# A minibinder against PqqD

A lysine on one strand of the target sits between two acidic side chains of the starting binder, while its backbone pairs with the binder's own. The target is coenzyme PQQ synthesis protein D (PqqD) from Bacillota, and the binder has 90 residues. All structures and changes in binding here come from computation, not measurement.

Target sequence: MKLKNGIVTNSIDGESFAIATGEASKSFNGLIKNNPTAAYIFELLKTEQTEESIVKAMMDKYEVDEATVKADVNELLNLLKSKNLIEE

Starting binder: SEDLRRFREYRRRARAIIAAGDFSPEYRRAAEVFFREHERLARKARNHEEVLRALAQAMREALEEVERIDRSGEGNDPAVIITKLIDLKQ

Co-folded model of the target and the binder:
Amino acid sequence: MKLKNGIVTNSIDGESFAIATGEASKSFNGLIKNNPTAAYIFELLKTEQTEESIVKAMMDKYEVDEATVKADVNELLNLLKSKNLIEE
Amino acid sequence: SEDLRRFREYRRRARAIIAAGDFSPEYRRAAEVFFREHERLARKARNHEEVLRALAQAMREALEEVERIDRSGEGNDPAVIITKLIDLKQ
Repeated sequence: MKLKNGIVTNSIDGESFAIATGEASKSFNGLIKNNPTAAYIFELLKTEQTEESIVKAMMDKYEVDEATVKADVNELLNLLKSKNLIEE
Repeated sequence: SEDLRRFREYRRRARAIIAAGDFSPEYRRAAEVFFREHERLARKARNHEEVLRALAQAMREALEEVERIDRSGEGNDPAVIITKLIDLKQ
């Protein structure tokens, strides 16, 4: 899975965000204000990922238990899928 | 930049339609948050043309949605709001 084309991501003045336009915007065409954790997952999703590969990358970056990471990753991925922002 | 000028024009037109039209307090409140957050980001993105282009495109689509809702008269339904902003800050 990866982000659909037309999602513009950036970080300006320490503020991370994503803007869904074009193809990605068919069910959601707006602004996503990211926390640092979500921003990292969005960066990973610029390339092909599995839920497992995202969880592993998160655990390598943060000192948080696997159950918490799996829950956070699953929640964000479900949100993005519900907005049709993921290319599976 | 041209994209920033377009963004602000679309935002201005959308806000004018909401101000003049029959829109619920719920719609007006959600729209004000939407416009404020997009404008705040546009000001930060003055040297980020890809971001400005995306913001202008998003605001054009918002204007088209506001125009459609105004024509249909559904803007006074409290369940109808702008849902184009997701805030993931913890």

Each step mutates the running best binder and is compared with it. Mutations carry forward only where stated.

## The helical face

Step 1 is V51M+D87A. Binder Val51, in helix 3, rests on target Asn10 and Phe17, and Asp87, in the binder's strand, forms a salt bridge with target Lys33. The predicted effect on affinity is detrimental. Met51 trades Phe17 for target Ile12 and Ile19, and Ala87 loses the salt bridge. Either change could be responsible.

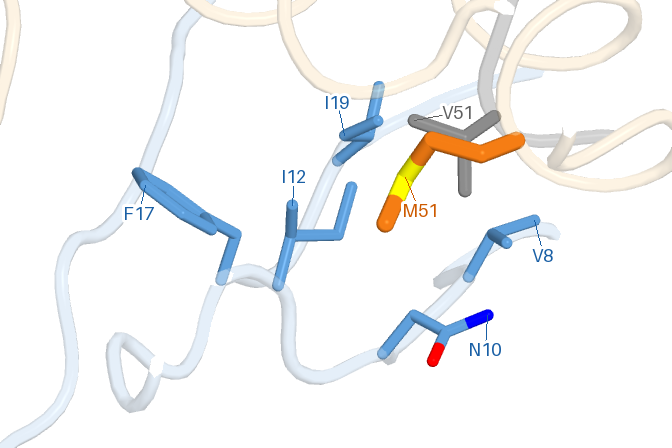
V51M near target Val8, Asn10, Ile12, Phe17 and Ile19, with the old side chain gray, the new one orange and target residues blue. Dashes in these pictures mark polar contacts in a single prediction; only those that persist from model to model count as bonds in the text.

Step 2, L41W, replaces a helix 2 leucine lying against target Phe17 and Leu31. Predicted outcome: a large loss of affinity. No reliable pose emerges, perhaps because tryptophan is too bulky for this hydrophobic patch.

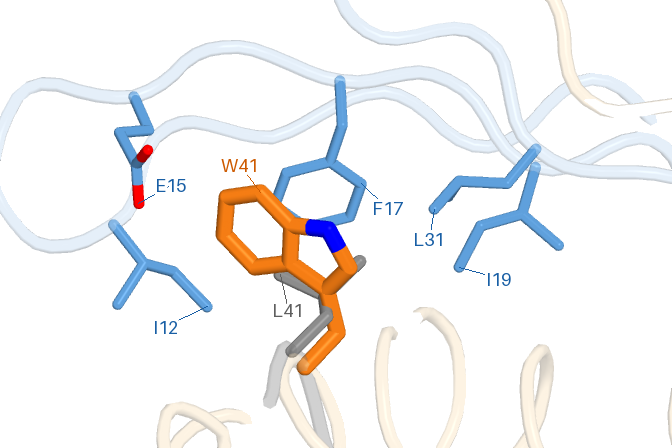
L41W near target Phe17, Ile19 and Leu31.

Step 3, R40Y+L41S, changes that leucine and binder Arg40, which pairs with target Glu15 but sits near the like charge of target Lys33. Modelled in complex, the variant seems a far weaker binder. Its placement is uncertain. Lost hydrophobic packing and a lost salt bridge are both plausible causes.

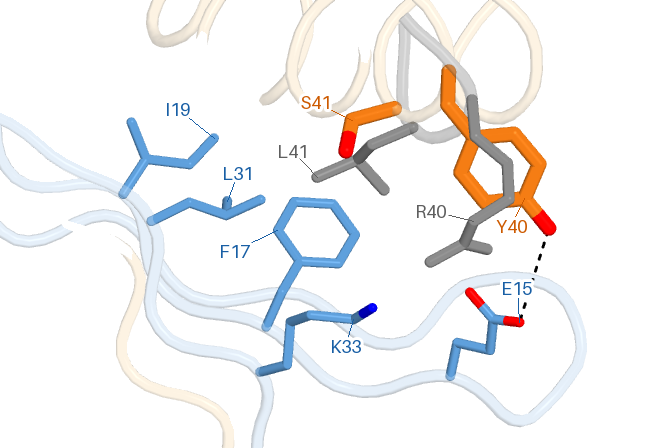
R40Y+L41S near target Glu15, Phe17, Leu31 and Lys33.

## The start of the strand

Step 4, K84G, removes a side chain that only grazes the target from Phe28 to Leu31. The computed verdict is a large gain, and this becomes the running best. Gly84 makes a backbone hydrogen bond with target Leu31, so shedding the lysine probably lets the strands draw together.

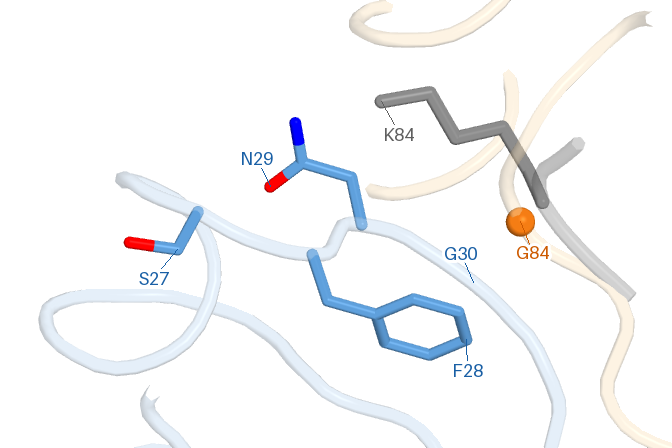
K84G near target Ser27, Phe28, Asn29 and Gly30.

## Where helices 2 and 3 meet

Step 5, A45L, enlarges a helix 2 alanine that just reaches target Ile12. The expected effect on affinity is strongly detrimental. Leu45 meets target Asn10, which binder Val51 loses. Binder Ala54 shifts from target Val8 to Thr21, and binder Gln57 leaves that threonine. The added bulk appears to displace helix 3.

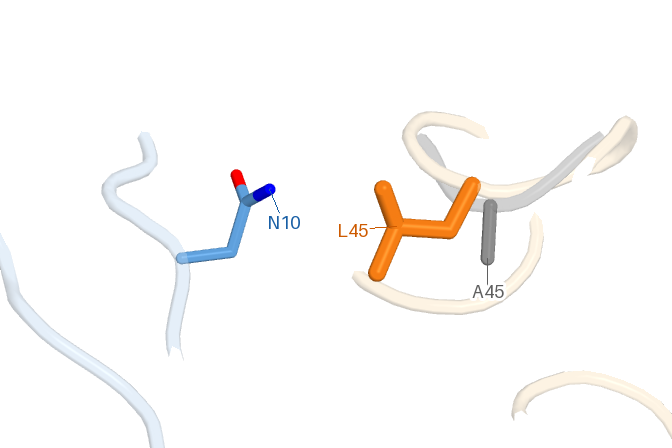
A45L near target Asn10, with the old binder laid onto the new pose.

Step 6, E50F, replaces a helix 3 glutamate resting on target Val8. The predicted outcome is a loss of affinity. Phe50 touches the same valine, so the contacts offer no explanation.

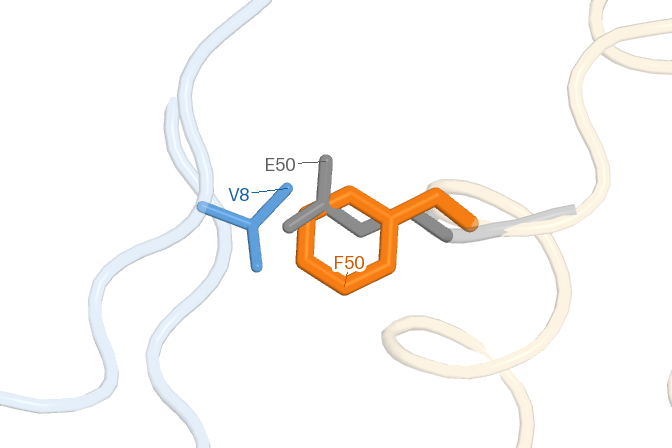
E50F near target Val8.

## The strand and surrounding helices

Step 7 is I86A. Binder Ile86 nestles against target Phe28, Ile32 and Lys83, with backbone hydrogen bonds to target Leu31 and Lys33. The modelled variant is seemingly a weaker binder. Ala86 keeps those bonds and Phe28 but reaches neither Ile32 nor Lys83. New contacts from binder Leu88 to target Phe42 and Leu79 apparently fail to compensate.

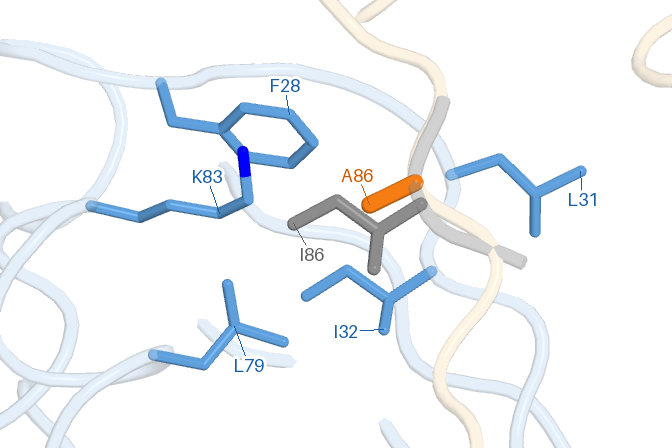
I86A near target Phe28, Ile32 and Lys83.

Step 8, Q57M+D87Y, alters the helix 3 glutamine on target Thr21 and the aspartate paired with target Lys33. Computed verdict: a large loss. Both new residues touch the same partners, but the salt bridge disappears, and binder Lys89 also leaves Lys33. The missing charge is a plausible cause, though neither mutation is isolated.

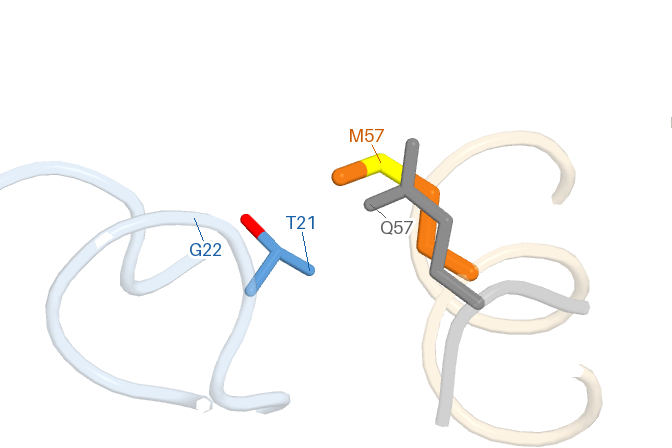
Q57M near target Thr21 and Gly22.

Step 9, I86E+L88A, changes two binder residues that touch target Ile32. The second, loop residue Leu88, also hydrogen-bonds through its backbone to target Lys33 and Asn35. Little effect on affinity is expected. The pose shifts: Glu86 only brushes Asn35, Ala88 has no lasting contact, and binder Gly84 loses its bond to target Leu31. Binder Phe34 gains target Asn29 and Gly30, and binder Val51 gains target Ile12, which may offset the losses.

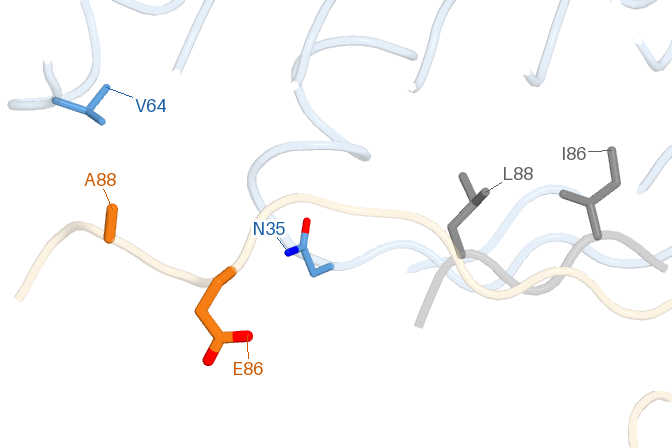
I86E+L88A near target Asn35 and Val64, with the old binder laid onto the new pose.

Step 10, R6K, changes a helix 1 arginine with no persistent target contact. Predicted outcome: essentially unchanged affinity. Lys6 keeps the charge and likewise stays off the interface.

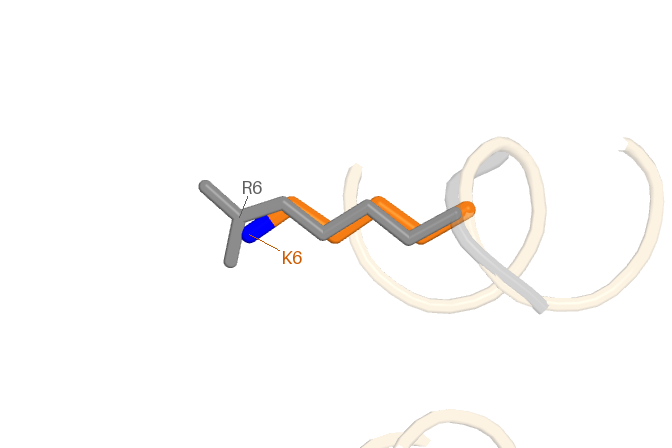
R6K, with no target residue close enough to draw.

Step 11, I86L, swaps the isoleucine on target Phe28, Ile32 and Lys83 for its isomer. Modelled with the target, the variant seems no different as a binder. Leu86 loses Lys83 but retains Phe28, Ile32 and the backbone bonds, suggesting that reaching Ile32 matters more than reaching Lys83 in this pose.

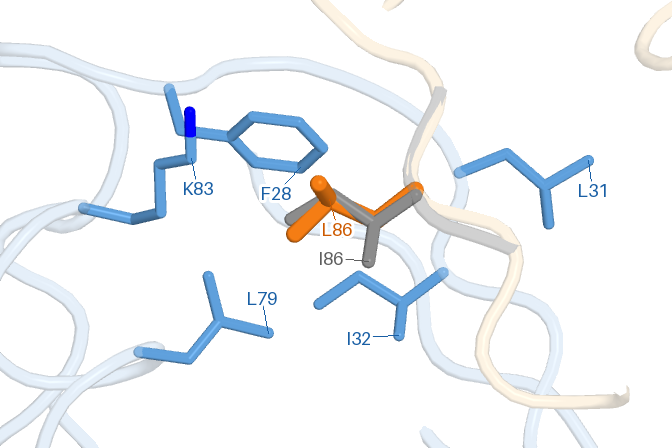
I86L near target Phe28, Ile32 and Lys83.

Step 12, I86V+D87Y, shortens the same isoleucine and replaces the aspartate that pairs with target Lys33. The predicted verdict is a large loss. Val86 falls short of target Ile32 and Lys83, and Tyr87 lies against Lys33 without a salt bridge. Both variants containing D87Y fare very poorly, which casts suspicion on the tyrosine without proving its role.

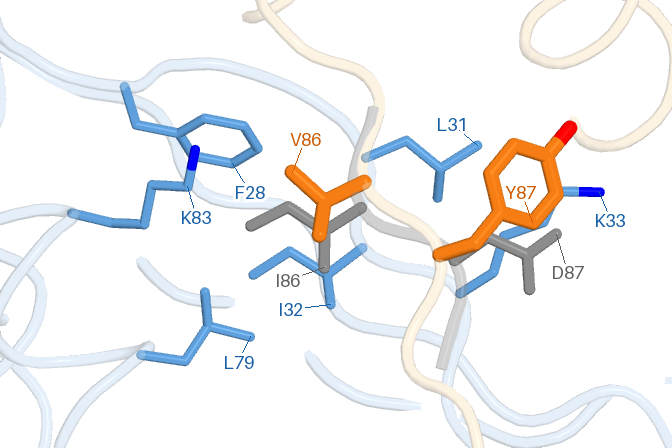
I86V+D87Y near target Phe28, Ile32, Lys33 and Lys83.

## Side chains of helices 2 and 3

Step 13, Q57S, shortens the glutamine on target Thr21. No appreciable effect on affinity is expected. Ser57 still reaches the threonine, so a long side chain seems unnecessary.

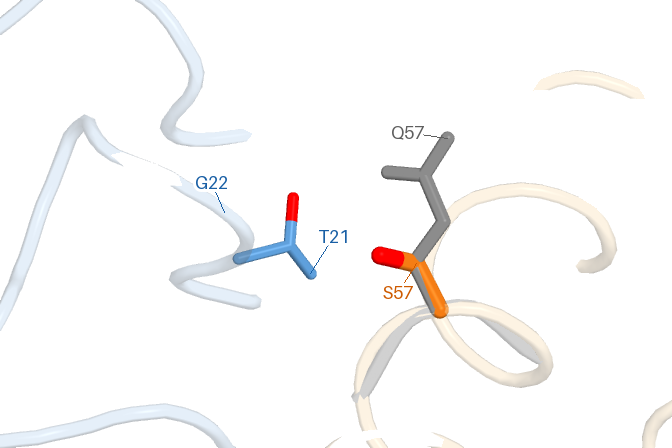
Q57S near target Thr21 and Gly22.

Step 14, K44A, removes a helix 2 lysine salt-bridged to target Glu15. The predicted outcome is about the same affinity. Ala44 merely skims target Ile12 and Asp13. The bridge may be dispensable because binder Arg40 also pairs with Glu15.

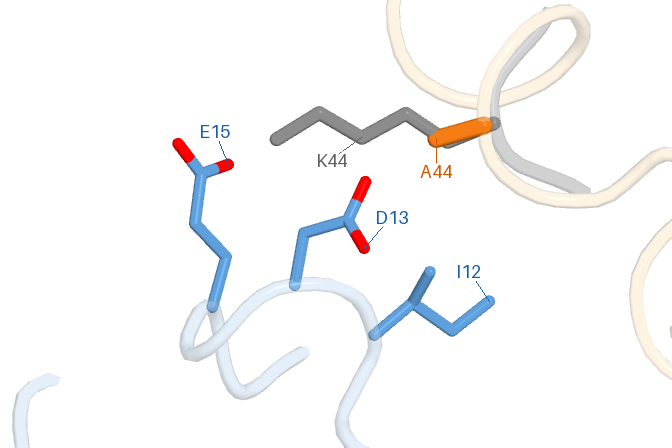
K44A near target Ile12, Asp13 and Glu15.

Step 15, L41K+A54S, changes the leucine on target Phe17 and Leu31 and a helix 3 alanine on target Val8 and Ile19. In the model, this is seemingly a much weaker binder. No dependable pose is found. Burying a charge at position 41 is probably costly, although Ser54 may contribute.

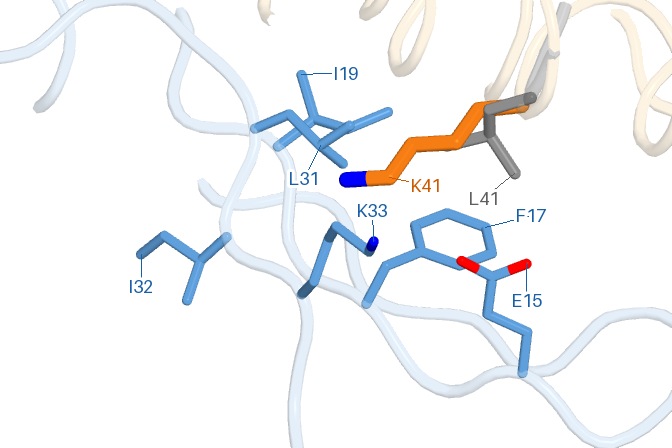
L41K near target Phe17, Ile19 and Leu31, with the variant laid onto the earlier design's pose.

## The strand and its flanking loops

Step 16, K89N, replaces a loop lysine lying against target Lys33. The computed verdict is a gain, and the mutation joins K84G in the running best. Asn89 hydrogen-bonds to the backbone of target Asn34 and touches Asn35. Binder Phe34 gains target Asn29 and Gly30, and binder His38 also reaches that glycine. The new hydrogen bond and wider packing may both help.

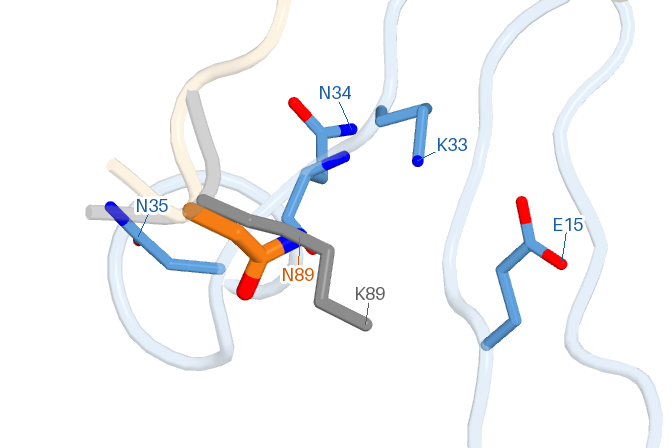
K89N near target Lys33, Asn34 and Asn35.

Step 17, L85Y, changes a strand leucine resting on target Leu31 and Lys33. Effect on affinity: essentially none expected. Tyr85 keeps both partners, suggesting room for a ring. Binder Ile82 and Thr83 lose contacts with target Asn29, while binder Leu88 gains target Asn34.

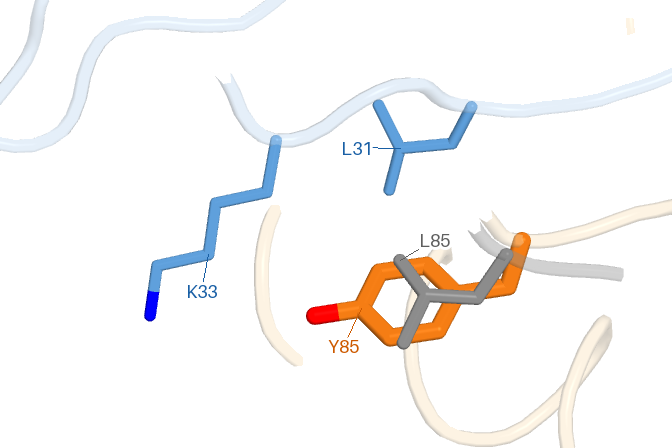
L85Y near target Leu31 and Lys33.

Step 18 is T83L+N89R. Binder Thr83, in the strand, touches target Phe28 and pairs with the backbone of target Asn29, while binder Asn89 engages target Asn34 and Asn35. The predicted outcome is a gain of affinity, and both mutations carry forward. Leu83 lies against Asn29, whose backbone now bonds to binder Ile82, and Arg89 runs along target Lys33 and Asn34. Better packing at either end of the strand could explain the gain, so neither mutation gets sole credit.

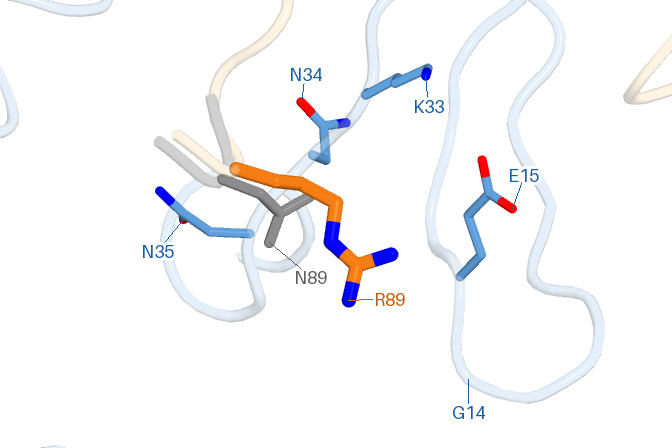
N89R near target Glu15, Lys33, Asn34 and Asn35.

## The whole interface

The best design overall is T83L+K84G+K89R relative to the start, and its predicted binding is far better.

Final binder: SEDLRRFREYRRRARAIIAAGDFSPEYRRAAEVFFREHERLARKARNHEEVLRALAQAMREALEEVERIDRSGEGNDPAVIILGLIDLRQ

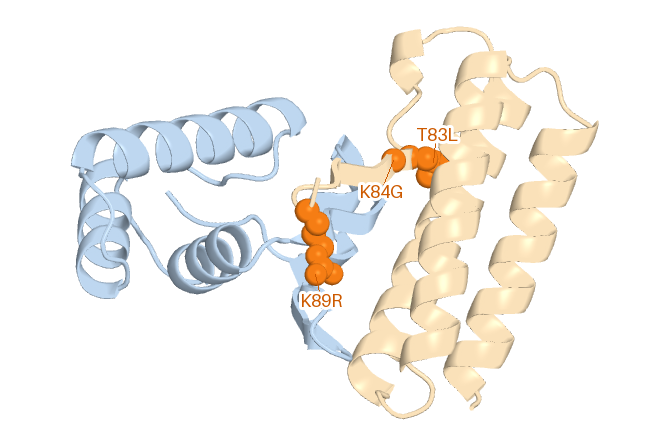
The final complex, with the target pale blue, the binder pale orange and side chains that differ from the start as orange spheres.

The predictions favor a binder strand that pairs closely with the target backbone from Asn29 to Lys33. Glycine at binder position 84 gives the clearest single benefit. In this pose, position 86 suits isoleucine or leucine, long enough to reach target Ile32, and position 85 accepts leucine or tyrosine. Binder Asp87 is worth keeping beside target Lys33, although it is only ever replaced alongside another mutation. At position 89, asparagine is favored over lysine, and arginine together with binder Leu83 does better still.

On the helices, the predictions favor binder Leu41 against the hydrophobic patch of target Phe17, Ile19 and Leu31, with a small residue at binder position 45. Binder positions 44 and 57 tolerate shorter side chains. They argue against bulky, polar or charged replacements at binder position 41, leucine at 45, phenylalanine at 50 and probably tyrosine at 87.